Mutating an antibody against a YCII-related domain-containing protein

The target, a YCII-related domain-containing protein: MIIVTFKFKKPLEELLAKFEEHNKFLDEYFANNKFIASGPLEDKTGAIIVVMSDSLEEVKNMMKLDPFCIYDLVDLEFTLFQANKISSNLLSN

The starting antibody Fv, with heavy (HC) and light (LC) chains each numbered sequentially: VH: QVQLVQSGAEVKKPGSSVKVSCKAFGGSFSISIISWVRQAPGQGLEWMGRIKPILGTTNYAQKFQGRVTLIADKSTNTAYMELSSLRSEDTAVYYCAGAKSYGMFITLHIWGQGTMVTVSS VL: DIQMTQSPSSLSASVGDRVTITCRASQGILLFLAWYQQKPEKAPKSLIYAASVLQSGVPSRFSGSGSGTDFTLTISSLQPEDFATYYCQQDYSKVYTFGGGTKVEIK

Backbone model:
Amino acid sequence: MIIVTFKFKKPLEELLAKFEEHNKFLDEYFANNKFIASGPLEDKTGAIIVVMSDSLEEVKNMMKLDPFCIYDLVDLEFTLFQANKISSNLLSN
Amino acid sequence: QVQLVQSGAEVKKPGSSVKVSCKAFGGSFSISIISWVRQAPGQGLEWMGRIKPILGTTNYAQKFQGRVTLIADKSTNTAYMELSSLRSEDTAVYYCAGAKSYGMFITLHIWGQGTMVTVSS
Amino acid sequence: DIQMTQSPSSLSASVGDRVTITCRASQGILLFLAWYQQKPEKAPKSLIYAASVLQSGVPSRFSGSGSGTDFTLTISSLQPEDFATYYCQQDYSKVYTFGGGTKVEIK
């Protein structure tokens, strides 16, 4: 499983201009169960996506389609971990 | 489409408690935030608190800290707001409101019909 | 808690007028401000999120602006159906807060 960490490097006004397209990108990958959770960091300096994949190459290619990445509004960090336990409550439905 | 349906109007005496229910239809509370907002007659909106049903975590406005308790029951898709030590100033319409997320931005998008609570001496 | 100061508390205007409502936060809240419309005997309706982004189905005569502490809701050409009370609300903190509201009356 892969955690994608966003760090904002532009003012929120520039991110806001791409926000509708970014949200549509998220919705498509939530709809196909590739993304299982997403949200801002508490200090509002970035966000996280939890991705159902073990392939860094796949997830890096997926993130190239995010408008925040296309317009260079964020820096990304990728953390691959072995998801040997997953709660059924988070994956039900 | 999620819909929120609240319990019926209540008349209470000062010093008592009230528990208002908010049931979700067409969706689940387990991945959303539920807020409670009241409005006294002729007055503005007053946010009381919120609960995350999945985590059970709550946050309360300072004014209501110690008097309000929010509960979520994911097995029945029902949220509850309990307000204790009622006073006449607590006479208001009480709304539950479901959050809609726009990335990091949140709005109170889905509102229950409101529950009138009258506190009379 | 973050306090939201809204002004004016009420106003009267004619159909076609430009109406401006202001909201001030007690601390910086970036773009984390929403606007709501409430008609009598009804639950509030979300109009704007992120200070300036219109909700789907909201007429283009509504606009929002501002960041940090000072925010504005503008109705460019007031219509009879815009008679309502308007509220700002911050979603910057986990403890949300509403402004005191602005009642807009149509002459």
């Amino acid at each position: 499983m892969i955690i994608v960490t966003f760090k904002f490097k532009k003012p929120l006004e520039e991110l806001l201009a791409k926000f509708e397209e970014h949200n549509k990108f998220l919705d498509e990958y939530f709809a196909n169960n590739k993304f299982i959770a997403s949200g801002p960091l508490e200090d509002k300096t970035g966000a996280i996506i939890v991705v159902m994949s073990d392939s860094l190459e796949e997830v890096k290619n997926m993130m190239k389609l995010d408008p925040f990445c296309i317009y260079d509004l964020v820096d990304l960090e990728f953390t691959l971990f072995q998801a040997n336990k997953i709660s059924s409550n988070l994956l039900s439905n | 489409q999620v819909q929120l349906v609240q319990s019926g109007a209540e008349v209470k005496k000062p010093g008592s408690s009230v528990k208002v229910s908010c049931k979700a239809f067409g969706g689940s509370f387990s991945i959303s935030i539920i807020s409670w907002v009241r409005q006294a007659p002729g007055q503005g909106l007053e946010w009381m608190g919120r609960i995350k049903p999945i985590l059970g975590t709550t946050n309360y406005a300072q004014k209501f800290q110690g008097r309000v308790t929010l509960i979520a029951d994911k097995s029945t898709n029902t949220a509850y707001m309990e307000l204790s030590s009622l006073r006449s100033e607590d006479t208001a319409v009480y709304y539950c409101a479901g959050a809609k997320s726009y990335g990091m931005f949140i709005t109170l998008h889905i509102w229950g019909q409101g529950t009138m609570v009258t506190v009379s001496s | 808690d973050i306090q939201m100061t809204q002004s004016p508390s009420s106003l009267s205007a004619s159909v076609g007028d430009r109406v401006t409502i202001t909201c001030r936060a007690s601390q910086g809240i970036l773009l984390f401000l929403a606007w709501y419309q409430q008609k009598p005997e009804k639950a509030p309706k979300s109009l704007i999120y992120a200070a300036s982004v219109l909700q789907s189905g909201v007429p283009s005569r509504f606009s929002g602006s501002g960041s940090g502490t000072d925010f504005t809701l503008t109705i460019s050409s007031l219509q009879p159906e815009d008679f309502a009370t308007y509220y700002c609300q911050q979603d910057y903190s986990k403890v949300y807060t509403f402004g005191g509201g602005t009642k807009v009356e149509i002459k």

All structures and binding changes here are predictions, not measurements.

Problem: Could isoleucine in place of LC Leu31 and threonine in place of LC Lys94 tighten the antibody's hold?

Solution: No, the predicted hold stays similar, so neither is kept. Isoleucine in CDR-L1 preserves leucine's contacts with target Leu12, Glu13 and Leu16. Threonine in CDR-L3 loses a salt bridge to target Glu42, while LC Leu30 gains contact with target Lys44. The bridge may be dispensable.

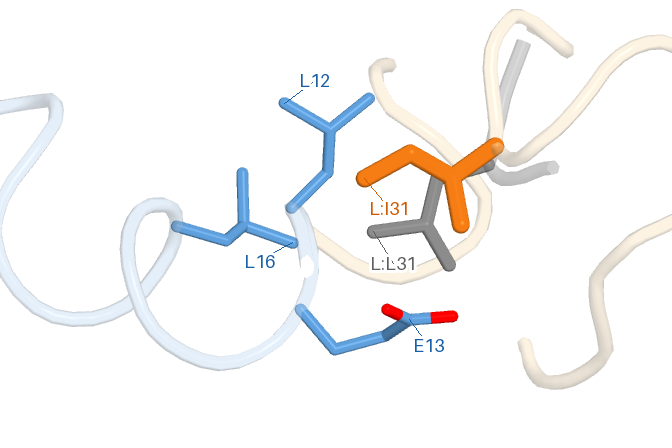
Isoleucine in place of LC Leu31 beside target Leu12, Glu13 and Leu16, with the old side chain gray, the new orange and the target blue. Throughout, dashed lines are the polar contacts of just the one model drawn; only those that persist from model to model count as bonds in the text.

Problem: Explain what tryptophan in place of HC Phe105 and valine in place of LC Phe32 do to binding.

Solution: They impair predicted binding. The original rings, in CDR-H3 and CDR-L1, rest against target Phe19 and Lys44 respectively. The mutant cannot be placed reliably, so a size mismatch is only a guess.

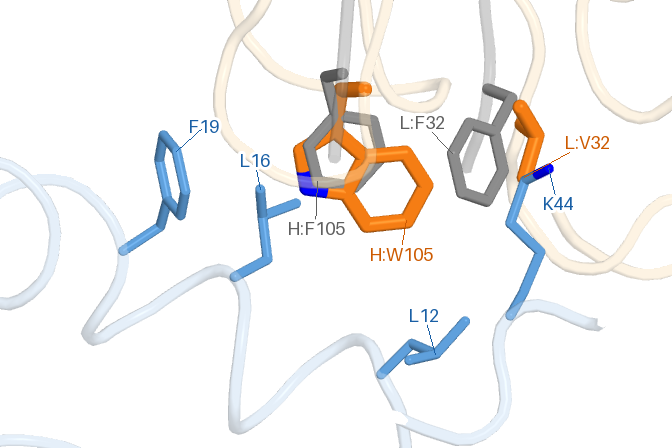
HC Trp105 and LC Val32 with target Leu16, Phe19 and Lys44.

Problem: Indicate whether phenylalanine in place of HC Tyr102, tryptophan in place of HC Phe105 and aspartate in place of LC Leu31 raise, lower or preserve binding.

Solution: They lower predicted binding sharply. The new contacts are uncertain, but aspartate may bring an unwelcome charge to target Leu12 and Leu16 and repel target Glu13.

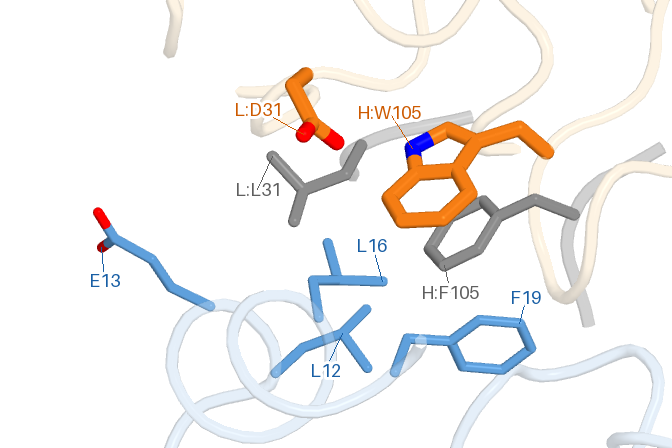
HC Trp105 and LC Asp31 with target Leu12, Glu13, Leu16 and Phe19.

Problem: How do tyrosine in place of HC Phe105 and glycine in place of LC Ala50 look for binding?

Solution: Poor; computed binding deteriorates, leaving no dependable pose. Tyrosine adds a polar hydroxyl to the ring that met target Phe19, and glycine removes the CDR-L2 methyl that met target Leu16. Either could hurt.

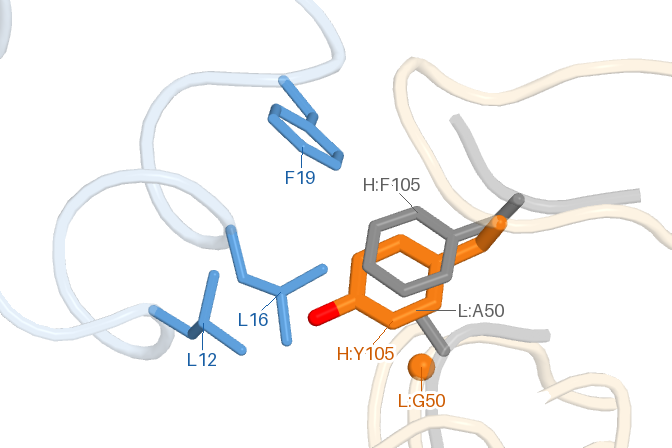
HC Tyr105 and LC Gly50 with target Leu16 and Phe19.

Problem: Evaluate glutamine in place of HC Tyr102, aspartate in place of HC Phe105 and serine in place of LC Lys94: better binder, worse or equivalent?

Solution: A far worse binder is predicted. Its position is unresolved, but trading two aromatic rings near target Phe19 for polar groups probably sacrifices hydrophobic packing.

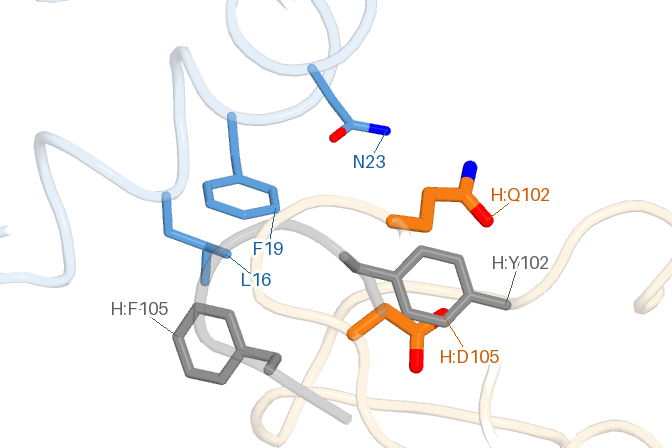
HC Gln102 and Asp105, overlaid on the earlier pose, with target Leu16, Phe19 and Asn23.

Problem: Could glycine in place of LC Leu30, isoleucine in place of LC Phe32 and aspartate in place of LC Tyr92 give a tighter hold?

Solution: No, a looser hold is expected. Originally, Leu30 touches target Leu12, both rings lie against target Lys44, and Tyr92 adds a backbone hydrogen bond to it. Smaller side chains may lose that packing, though the new arrangement is unclear.

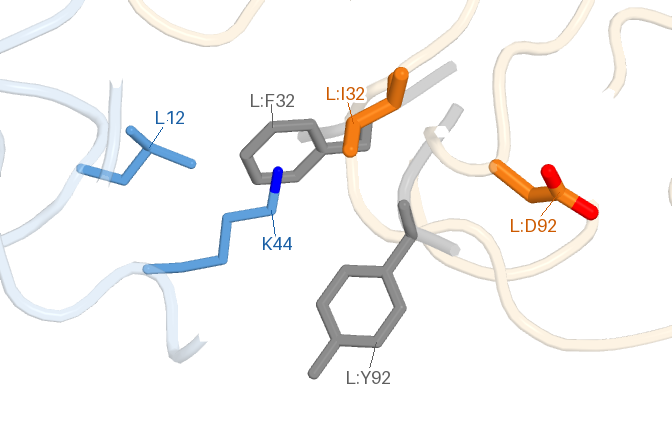
LC Ile32 and Asp92 with target Leu12 and Lys44.

Problem: Explain how alanine in place of HC Met104, tryptophan in place of LC Tyr92 and tyrosine in place of LC Lys94 affect binding.

Solution: They impair modelled binding, and no trustworthy pose emerges. Methionine reaches from CDR-H3 to target Phe8, Leu12 and Pro40, a nonpolar patch that alanine is probably too short to cover. The LC mutations may also contribute.

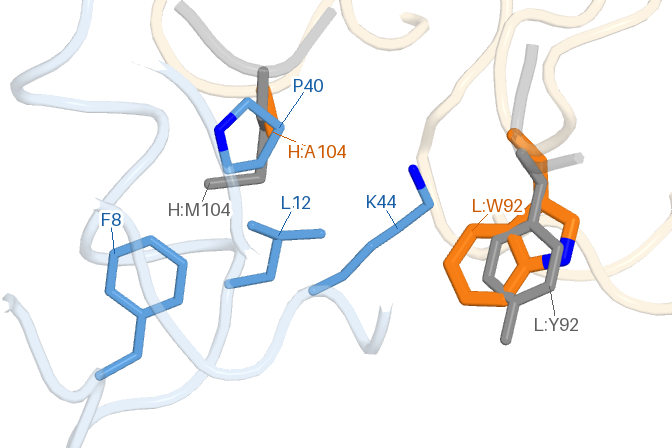
HC Ala104 and LC Trp92 with target Phe8, Leu12, Pro40 and Lys44.

Problem: Do glutamate in place of HC Phe105, isoleucine in place of LC Leu31 and aspartate in place of LC Tyr92 raise, lower or preserve binding?

Solution: They lower predicted binding. The new contacts are unknown, but isoleucine is tolerated in the first mutant, so suspicion falls on the acids replacing rings against target Phe19 and Lys44.

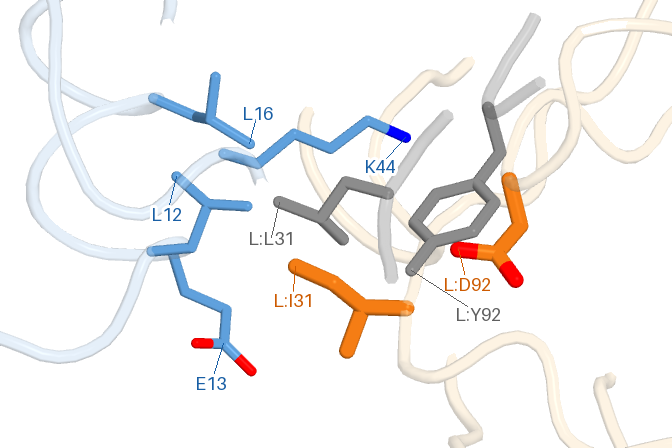
LC Ile31 and Asp92 with target Leu12, Glu13, Leu16 and Lys44.

Problem: How do leucine in place of HC Phe105, proline in place of LC Phe32 and phenylalanine in place of LC Tyr92 look?

Solution: Very poor; computed binding deteriorates greatly. Proline removes a ring from target Lys44 and may distort CDR-L1, while leucine may fit target Phe19 less well. Without a reliable structure, both explanations are tentative.

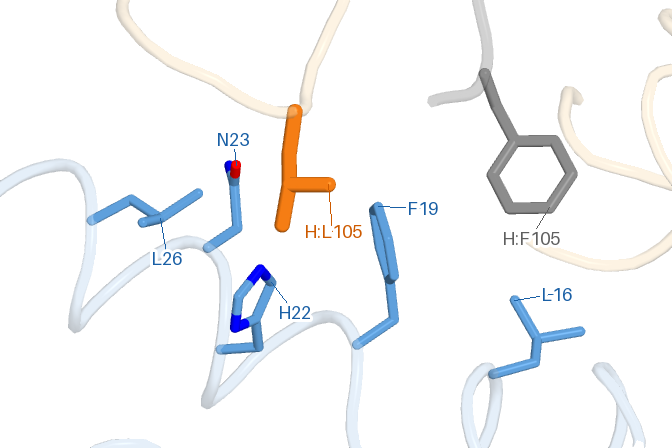
HC Leu105, overlaid on the earlier pose, with target Leu16, Phe19 and Asn23.

Problem: Evaluate phenylalanine in place of HC Tyr102 and tyrosine in place of LC Phe32: better, worse or equivalent?

Solution: Equivalent, by prediction, and neither is kept. Phenylalanine settles against target Phe19, which Tyr102 only grazes, and LC Tyr32 maintains contact with target Lys44. Retaining a ring beside lysine's long hydrocarbon stem may be what matters.

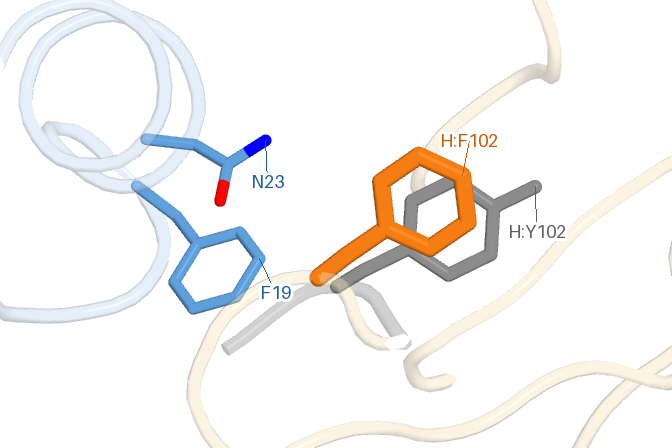
HC Phe102 with target Phe19 and Asn23.

Problem: Could aspartate in place of LC Ser52 and asparagine in place of LC Lys94 tighten the hold?

Solution: No, the predicted hold loosens, and the pose is doubtful. Asparagine cannot form the salt bridge to target Glu42, but neither can the tolerated threonine. The trouble may instead be a charge in CDR-L2, where serine brushes target Leu16.

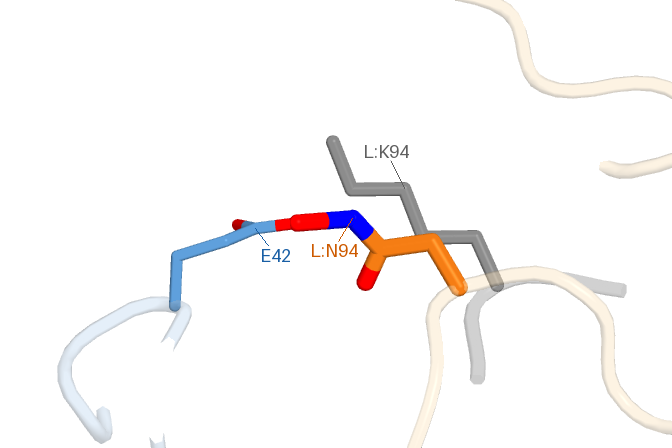
LC Asn94 with target Glu42.

Problem: Explain what glutamate in place of LC Leu31, leucine in place of LC Phe32 and isoleucine in place of LC Tyr49 do to binding.

Solution: They impair predicted binding, so the starting antibody remains the best design so far. Although the geometry is uncertain, glutamate plausibly suits target Leu12, Glu13 and Leu16 poorly. Also gone are the ring against target Lys44 and a framework tyrosine skimming target Phe19.

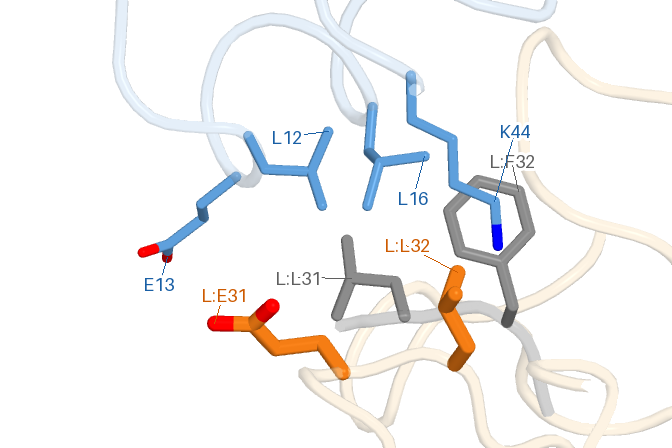
LC Glu31 and Leu32 with target Leu12, Glu13, Leu16 and Lys44.

Problem: Indicate whether aspartate in place of HC Ser32, leucine in place of HC Tyr102 and glutamate in place of HC His109 raise, lower or preserve binding.

Solution: They raise predicted binding, and all three carry forward. Leucine lightly touches target Phe19, as tyrosine does, and also target Asn23, while LC Leu30 gains contact with target Lys44. HC positions 32 (CDR-H1) and 109 (CDR-H3) make no lasting target contact before or after, so the contacts explain little.

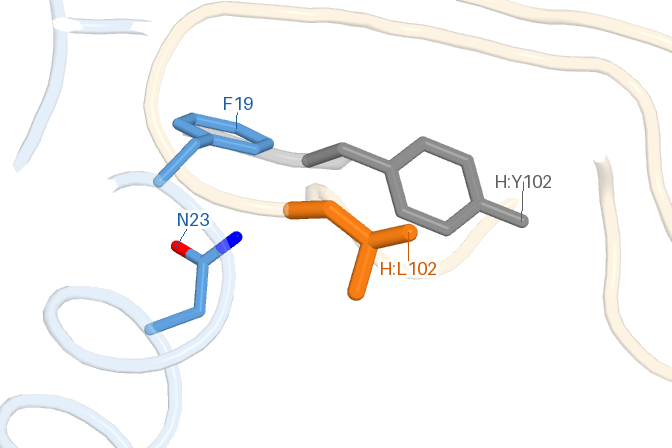
HC Leu102 with target Phe19 and Asn23.

Problem: How do methionine in place of HC Phe105 and glutamine in place of LC Lys94 look for binding?

Solution: Unremarkable; predicted binding roughly matches the best design so far, and neither is adopted. Flexible, nonpolar methionine keeps the ring's contact with target Phe19 but not Leu16. Glutamine replaces the salt bridge to target Glu42 with a hydrogen bond, and HC Leu102 gains a backbone hydrogen bond to target Asn23.

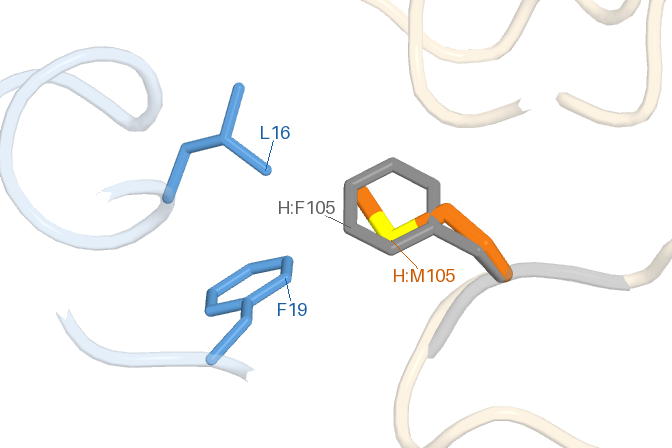
HC Met105 with target Leu16 and Phe19.

Problem: Evaluate asparagine in place of HC Phe105 and valine in place of LC Tyr49: better, worse or equivalent?

Solution: A much worse binder is expected, with no clear placement. Tyr49 has no consistent target contact in the best design so far, making polar asparagine, in place of the ring against target Leu16 and Phe19, the likelier cause.

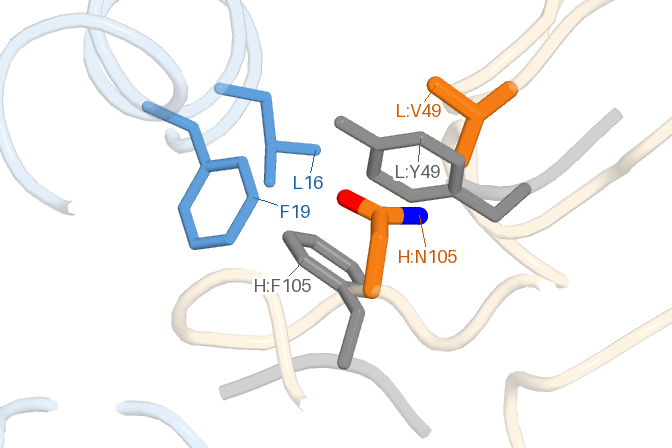
HC Asn105 and LC Val49 with target Leu16 and Phe19.

Problem: Could leucine in place of both HC Pro53 and HC Ser101 give a tighter hold?

Solution: Yes, a far tighter hold is predicted, and both are kept. Neither position, in CDR-H2 and CDR-H3 respectively, steadily touches the target before or after. HC Leu102 now packs against target Asn23, while LC Leu30 and Val53 lose contact with target Lys44 and Leu16 respectively. The loops may settle differently, but contacts alone do not explain the gain.

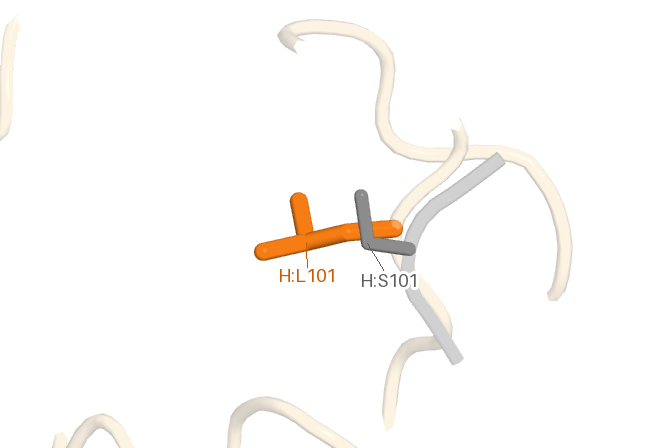
Leucine in place of HC Ser101, with the old binder overlaid on the new pose and no target residue close enough to draw.

This last mutant is the best overall, with a confidently modelled interface and far better predicted binding than the start. It carries HC Asp32, Leu53, Leu101, Leu102 and Glu109: VH: QVQLVQSGAEVKKPGSSVKVSCKAFGGSFSIDIISWVRQAPGQGLEWMGRIKLILGTTNYAQKFQGRVTLIADKSTNTAYMELSSLRSEDTAVYYCAGAKLLGMFITLEIWGQGTMVTVSS VL: DIQMTQSPSSLSASVGDRVTITCRASQGILLFLAWYQQKPEKAPKSLIYAASVLQSGVPSRFSGSGSGTDFTLTISSLQPEDFATYYCQQDYSKVYTFGGGTKVEIK

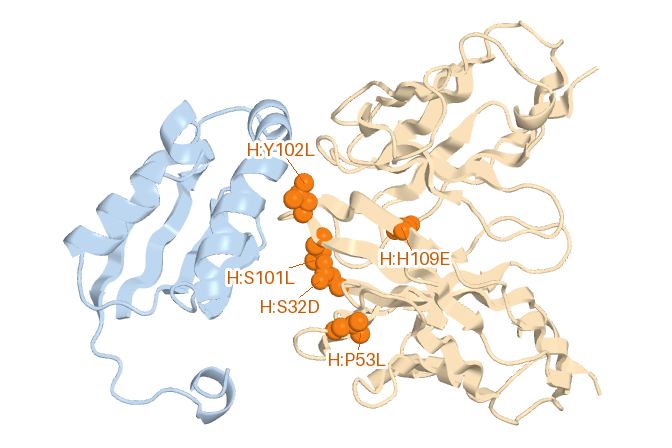
The final complex, with the target pale blue, the binder pale orange and mutated side chains as orange spheres.

The predictions favor a largely hydrophobic interface: long HC Met104 against target Phe8, Leu12, Pro40 and Lys44; phenylalanine or methionine at HC 105 against target Phe19; HC Leu102 against target Phe19 and Asn23; and leucine or isoleucine at LC 31 against target Leu12 and Glu13. They favor aromatic rings at LC 32 and 92 beside target Lys44, whereas the salt bridge from LC Lys94 to target Glu42 appears negotiable.

They disfavor designs with acids at LC 31 or 92, nonaromatic residues at LC 32, alanine at HC 104, or polar residues, larger rings or leucine at HC 105, although every mutation comes in a group and none takes sole blame or credit. Both predicted gains leave the main contact residues intact and alter the HC loops around them.